# Reshaping a minibinder for a response regulatory domain

The target is a response regulatory domain-containing protein from Bacteria candidate phyla.

Target sequence: MPTILIADDEPNIVELVRVTLEDERILIVEALDGETALALAETHRPDLVLLDVHLPDVSGLEVCAQLRRDARFASMRIVMLTAAAQDDDVVRGLAAGADHYLTKPFSPVRLLGLIETLLPHSVVWQRG

Starting binder: PDEDEKIFERVYELVYYFLNGGEFDSGDLKEIIIAARSRFGDVRYRRKLQKWLDLVEEYSKSQ

Backbone model:
Amino acid sequence: MPTILIADDEPNIVELVRVTLEDERILIVEALDGETALALAETHRPDLVLLDVHLPDVSGLEVCAQLRRDARFASMRIVMLTAAAQDDDVVRGLAAGADHYLTKPFSPVRLLGLIETLLPHSVVWQRG
Amino acid sequence: PDEDEKIFERVYELVYYFLNGGEFDSGDLKEIIIAARSRFGDVRYRRKLQKWLDLVEEYSKSQ
């Protein structure tokens, strides 16, 4: 079953993203910090990670780099979430191995479409 | 279509800021979501709007 990890330190935002993405064909796991995100990545092997740049214990950029250095996660898709689309954060995220970057509050239509593109057999947003 | 997506995105933003500590009245936000939901014939939008309404209602009760 396709699995999405949501890593963000704001519980209400994690819940909003979760209910927006909910589909019977996907599993969603949630982390409120980087340590938990890394542990869940190891146990669940998510196909996609939505990763906040700012986590309370460690930078999301560091989490992204660590995931990319681990060969077990070579096919994992990583989408960085940020409060602002600053050139430095975007450049650092791409250098750390992120596949995409979204600024908060990100478009739900774009997010659902991206999930459908990255996980083509899990979400059928555009087909209705 | 484009206008429908803009409305959908705007409602999401309002819910986002409300849940992130915004000072928006929960009753007003619920009315906005309900109005948006009634505008959409497309079940995909209506289902997500319903989920957002439920979340706002739950959050309001826990405050």

Every structure and binding outcome described here is predicted by computation, not measured.

## Step 1: W52Q

In binder helix 3, Trp52 hydrogen-bonds to target Thr20 and rests against Pro108. What does W52Q do?

It ranks far lower than the template, the best design so far, which stays unchanged. Gln52 touches target Leu16 but keeps neither original contact, and helix 1 loses contacts too. The large ring probably helps seat both helices.

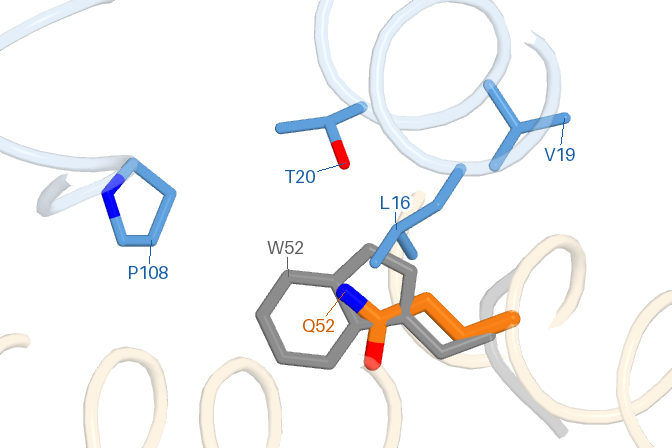
W52Q, with the old side chain gray, the new one orange, and target Leu16, Val19, Thr20 and Pro108 blue. Dashes in these pictures mark polar contacts in a single prediction; the text follows the consensus of the predictions, so the two can differ.

## Step 2: Y16I/L55V

Binder Tyr16, in helix 1, covers target Ile13, Leu16 and Pro105, while Leu55, in helix 3, meets target Glu15 and Leu16. How does Y16I/L55V fare?

The pair is predicted to diminish binding greatly, and no reliable binding arrangement emerges. Both replacements may lack reach, though their effects cannot be separated.

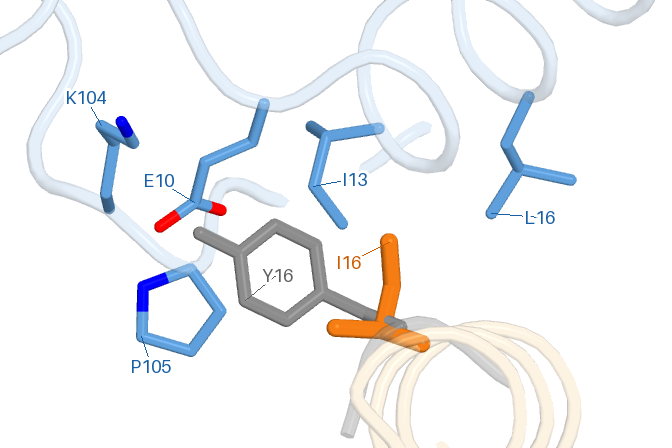
Y16I beside target Ile13, Leu16 and Pro105.

## Step 3: F8V

Phe8, in binder helix 1, contacts target Pro108, Val109 and Trp125. What follows from F8V?

The variant is a much poorer predicted binder. Val8 only grazes Pro108, and binder Arg44 and Tyr45 lose their packing against Trp125. Valine seems too small for this hydrophobic patch.

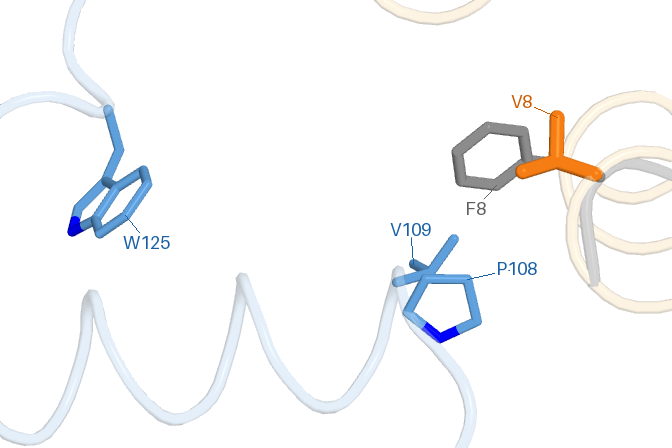
F8V with target Pro108, Val109 and Trp125.

## Step 4: F8Y/L55G

Binder Phe8 faces target Pro108, Val109 and Trp125, and binder Leu55 faces Glu15 and Leu16. Where does F8Y/L55G rank?

Far lower, and the binder cannot be placed with confidence. The added hydroxyl may suit the hydrophobic patch poorly, or glycine may remove packing and loosen helix 3.

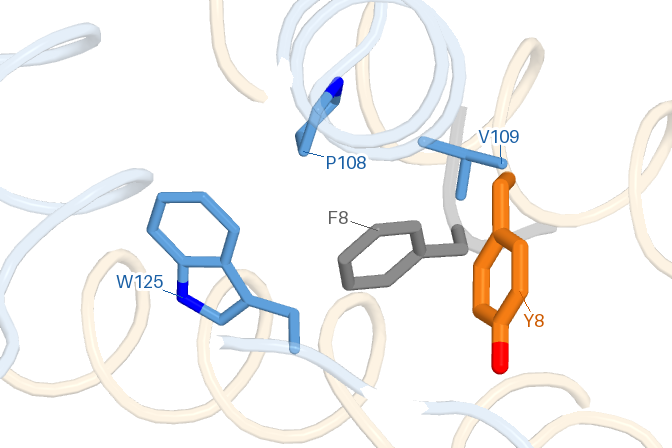
F8Y near target Pro108, Val109 and Trp125.

## Step 5: V15F/K48Q

Val15, in binder helix 1, touches target Leu16. Lys48, in helix 3, hydrogen-bonds to the target backbone at Thr20 and Glu22 and lies against Thr20, Leu112 and Trp125. What comes of V15F/K48Q?

Predicted binding diminishes sharply, leaving the new contacts uncertain. Phenylalanine might crowd the interface, or glutamine might fall short of the backbone.

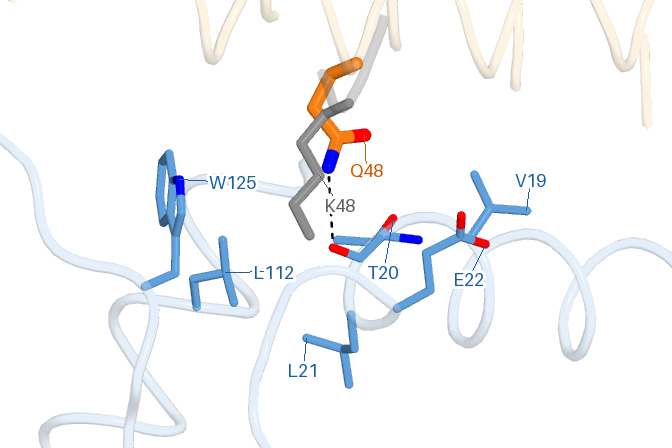
K48Q among target Thr20, Glu22, Leu112 and Trp125.

## Step 6: Y16V

Binder Tyr16 spans target Ile13, Leu16 and Pro105. What is the effect of Y16V alone?

It ranks far lower. Val16 scarcely reaches those residues, and binder Tyr17 loses Pro105. Together with step 2, this suggests that a short, branched side chain cannot replace the broad ring.

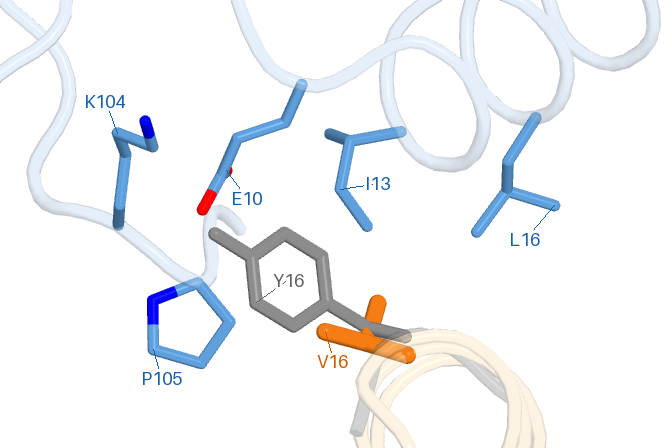
Y16V facing target Ile13, Leu16 and Pro105.

## Step 7: K51F

Lys51, in binder helix 3, leans on target Val19 and forms a salt bridge with Glu22. How does K51F compare?

It is a poorer predicted binder, though by less than the earlier variants. Phe51 touches both residues, so losing the charge pairing is the likely cost.

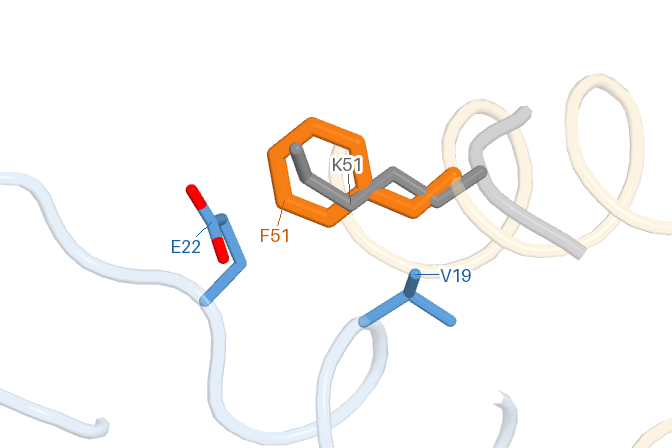
K51F beside target Val19 and Glu22.

## Step 8: E9D

Glu9, in binder helix 1, hydrogen-bonds to target Ser107 and nestles against Ser107, Pro108 and Val109. What does E9D do?

It is predicted to boost binding and becomes the template. Asp9 keeps those contacts and adds a hydrogen bond to the Val109 backbone. Elsewhere, binder Tyr45 gains a hydrogen bond to target Arg127, while binder Lys48 leaves Leu112. The shorter side chain probably positions its carboxylate better at the start of the target helix, where backbone NH groups are exposed.

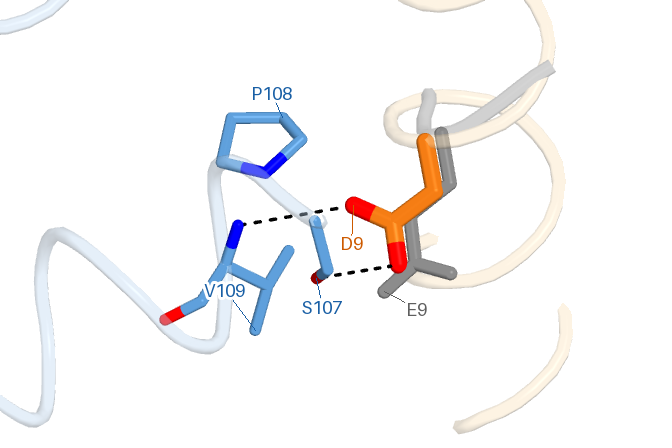
E9D with target Ser107, Pro108 and Val109.

## Step 9: R44Q

Arg44, in binder helix 3, now lies along target Trp125, Gln126 and Arg127, hydrogen-bonding to the Gln126 backbone. How does R44Q fare?

It ranks about level with the template and is not kept. Gln44 touches only Gln126, and binder Lys48 also loses contacts. Arginine's interactions with the target's tail therefore appear dispensable.

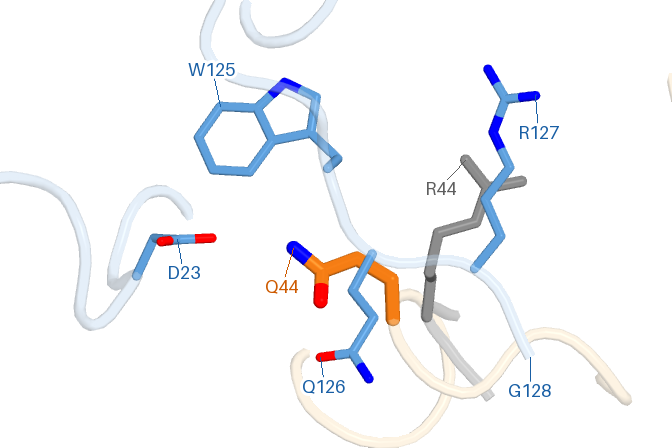
R44Q near target Trp125, Gln126 and Arg127.

## Step 10: P1Y/L55N

Pro1, at the binder's tip, just brushes target Arg127, while binder Leu55 rests on Glu15 and Leu16. What happens with P1Y/L55N?

The result is a much poorer predicted binder. Tyr1 hydrogen-bonds to target Ser107 and Arg110 and touches Val109, but Asn55 hardly meets the target. Lost hydrophobic packing at 55 may outweigh the gains, although neither mutation is tested alone.

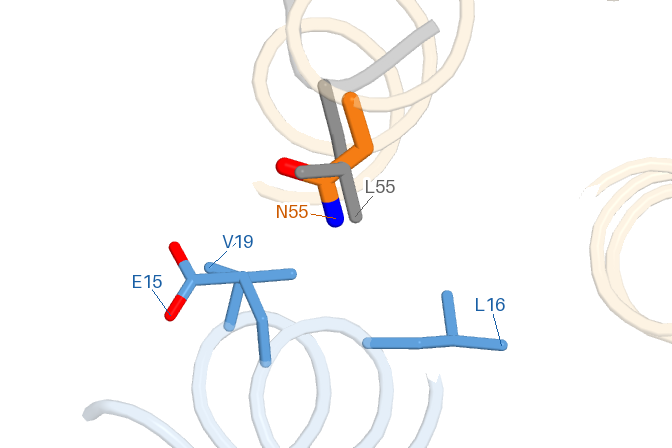
L55N beside target Glu15, Leu16 and Val19.

## Step 11: V15A/R44F

Binder Val15 touches target Leu16, and binder Arg44 follows the target's tail from Trp125 to Arg127. Where does V15A/R44F rank?

Higher, and both mutations join E9D in the template. Ala15 only skims Leu16. Phe44 gives up the backbone hydrogen bond but keeps the tail packing and reaches target Leu112. Binder Asp42 and Lys48 gain hydrogen bonds to the target backbone at Gly128 and Val19, respectively, and binder Asn20 meets Ile13, while some other packing is lost. The ring plausibly suits the nonpolar Leu112 and Trp125, and alanine may let the helices settle, but neither earns separate credit.

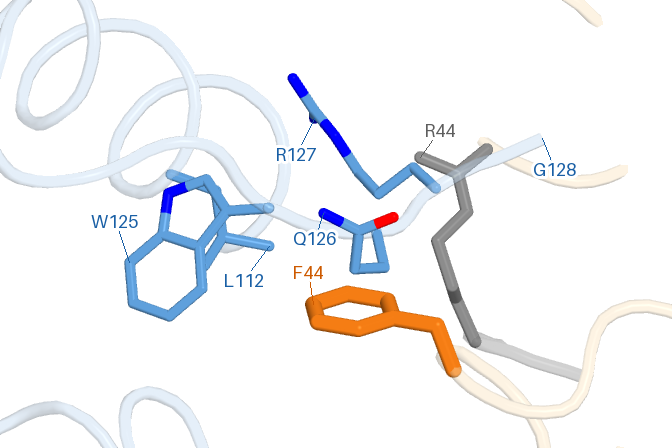
R44F among target Leu112, Trp125, Gln126 and Arg127.

## Step 12: D42Y/L55Y

Asp42, in a binder loop, touches target Arg127 and hydrogen-bonds to the Gly128 backbone. Binder Leu55 now covers target Glu15, Leu16 and Val19. What does D42Y/L55Y do?

It is predicted to diminish binding severely, with no trustworthy placement of the binder. Tyrosine may be too bulky at 55, though the loop mutation could contribute.

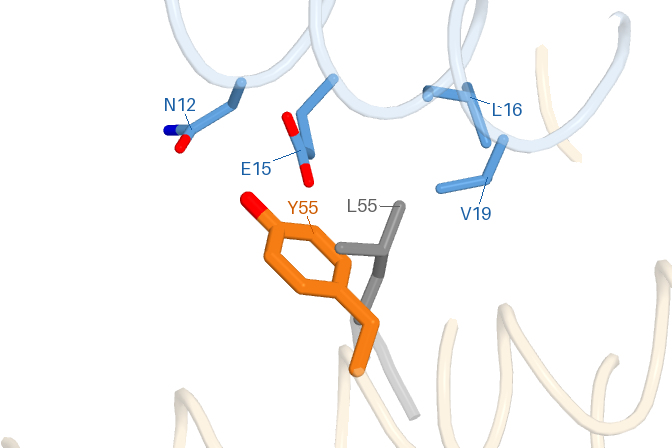
L55Y laid onto the earlier design's pose, with target Asn12, Glu15, Leu16 and Val19.

## Step 13: Y45E/W52M

In binder helix 3, Tyr45 touches target Arg127, while Trp52 bridges target Leu16 and Pro108 and hydrogen-bonds to Thr20. How does Y45E/W52M compare?

It ranks far lower. Both new side chains make only glancing contact, and binder Leu19 loses its backbone hydrogen bond to target Asn12. The echo of step 1 suggests that tryptophan is missed, without clearing Y45E.

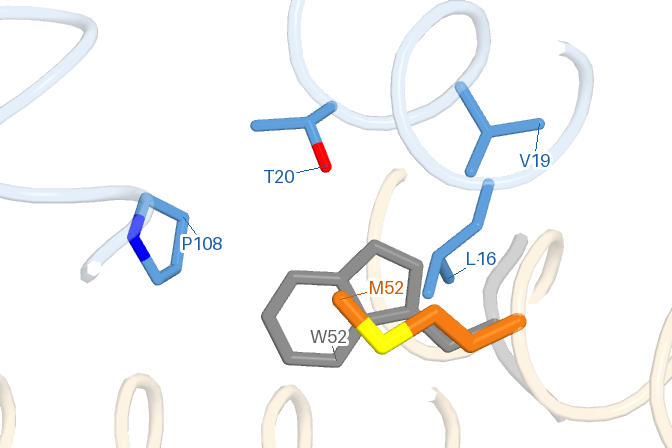
W52M facing target Leu16, Val19, Thr20 and Pro108.

## Step 14: L55F

Binder Leu55 sits against target Glu15, Leu16 and Val19. What follows from L55F alone?

The variant is a far poorer predicted binder. Phe55 trades Val19 for target Asn12, and the backbone hydrogen bond from binder Leu19 to Asn12 disappears, as does binder Asn20's contact with Ile13. Shape apparently matters here as well as hydrophobicity.

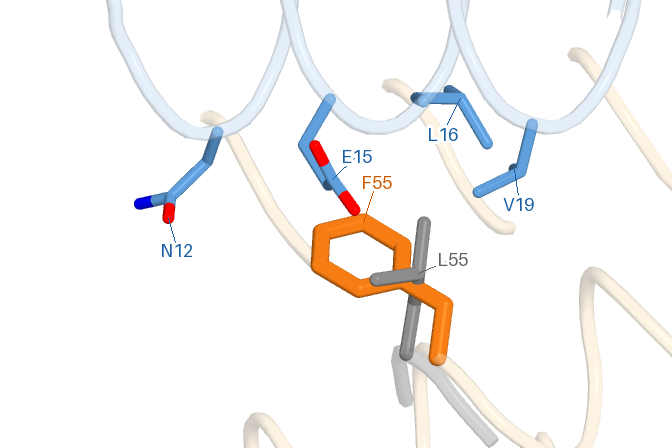
L55F with target Asn12, Glu15, Leu16 and Val19.

## Step 15: Y17H/D42F

Tyr17, in binder helix 1, touches target Pro105, and binder Asp42 engages Arg127 and Gly128. What comes of Y17H/D42F?

Predicted binding is essentially unchanged, and the template stays. His17 retains Pro105, while Phe42 rests against Gly128 without the hydrogen bond. Both positions seem tolerant, unless opposing effects cancel.

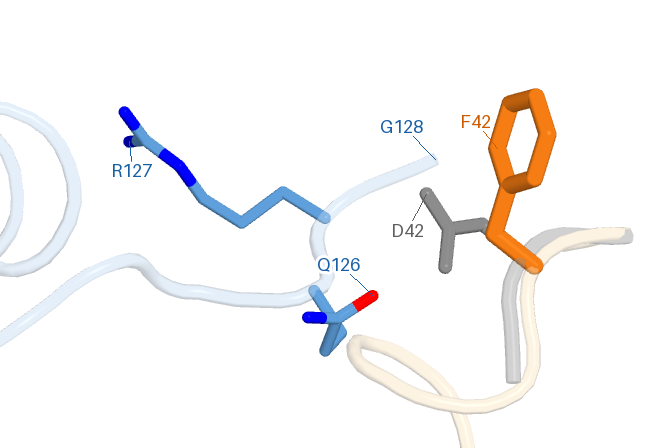
D42F near target Gln126, Arg127 and Gly128.

## Step 16: D9N/L19P

Binder Asp9 hydrogen-bonds to target Ser107 and the Val109 backbone. Leu19, also in helix 1, touches target Leu16 and makes a backbone hydrogen bond to Asn12. How does D9N/L19P fare?

It ranks far lower, and no dependable complex is predicted. Asparagine removes the negative charge and proline may distort the helix; either could be responsible.

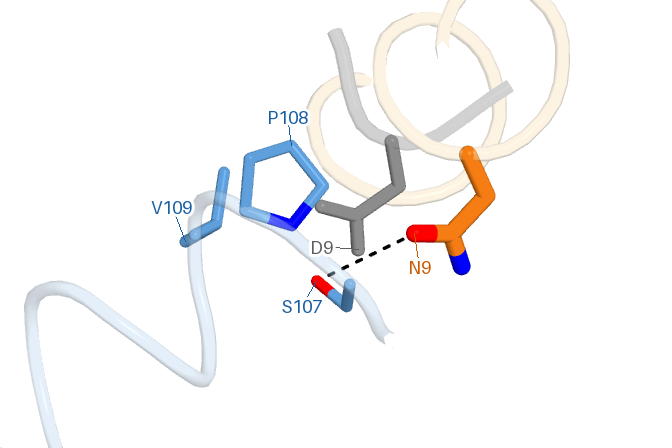
D9N beside target Ser107, Pro108 and Val109.

## What this target wants

The best design carries E9D/V15A/R44F and ranks far higher than the start, with a confidently predicted interface.

Final binder: PDEDEKIFDRVYELAYYFLNGGEFDSGDLKEIIIAARSRFGDVFYRRKLQKWLDLVEEYSKSQ

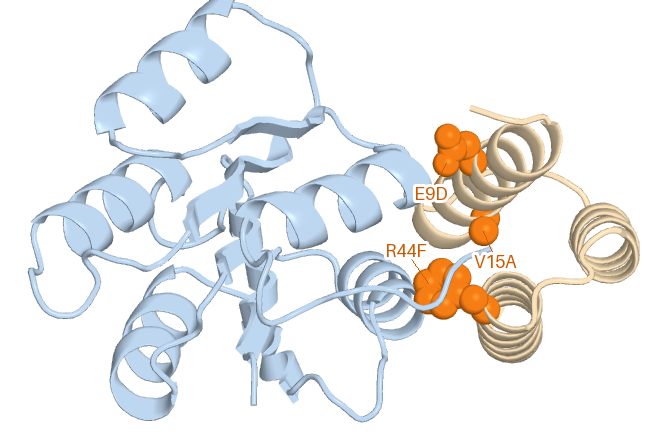
The final complex, with the target pale blue, the binder pale orange and the side chains that differ from the start as orange spheres.

The predictions favor a binder with aromatic Phe8, Tyr16 and Trp52 over the hydrophobic surface around target Leu16, Pro105 and Pro108, with Trp52 also hydrogen-bonding to Thr20. At binder position 55 they favor leucine: every variant replacing it ranks far lower, although only phenylalanine is tested alone.

Around this core, they favor a short acid at binder position 9 for target Ser107 and Val109, lysine at 51 for target Glu22, and the binder pairing of small Ala15 with aromatic Phe44. Binder positions 17 and 42 appear more forgiving. The predictions argue against shrinking the core rings or removing the salt bridge and, less certainly, against bulk at 15, replacing Lys48 or putting proline in helix 1.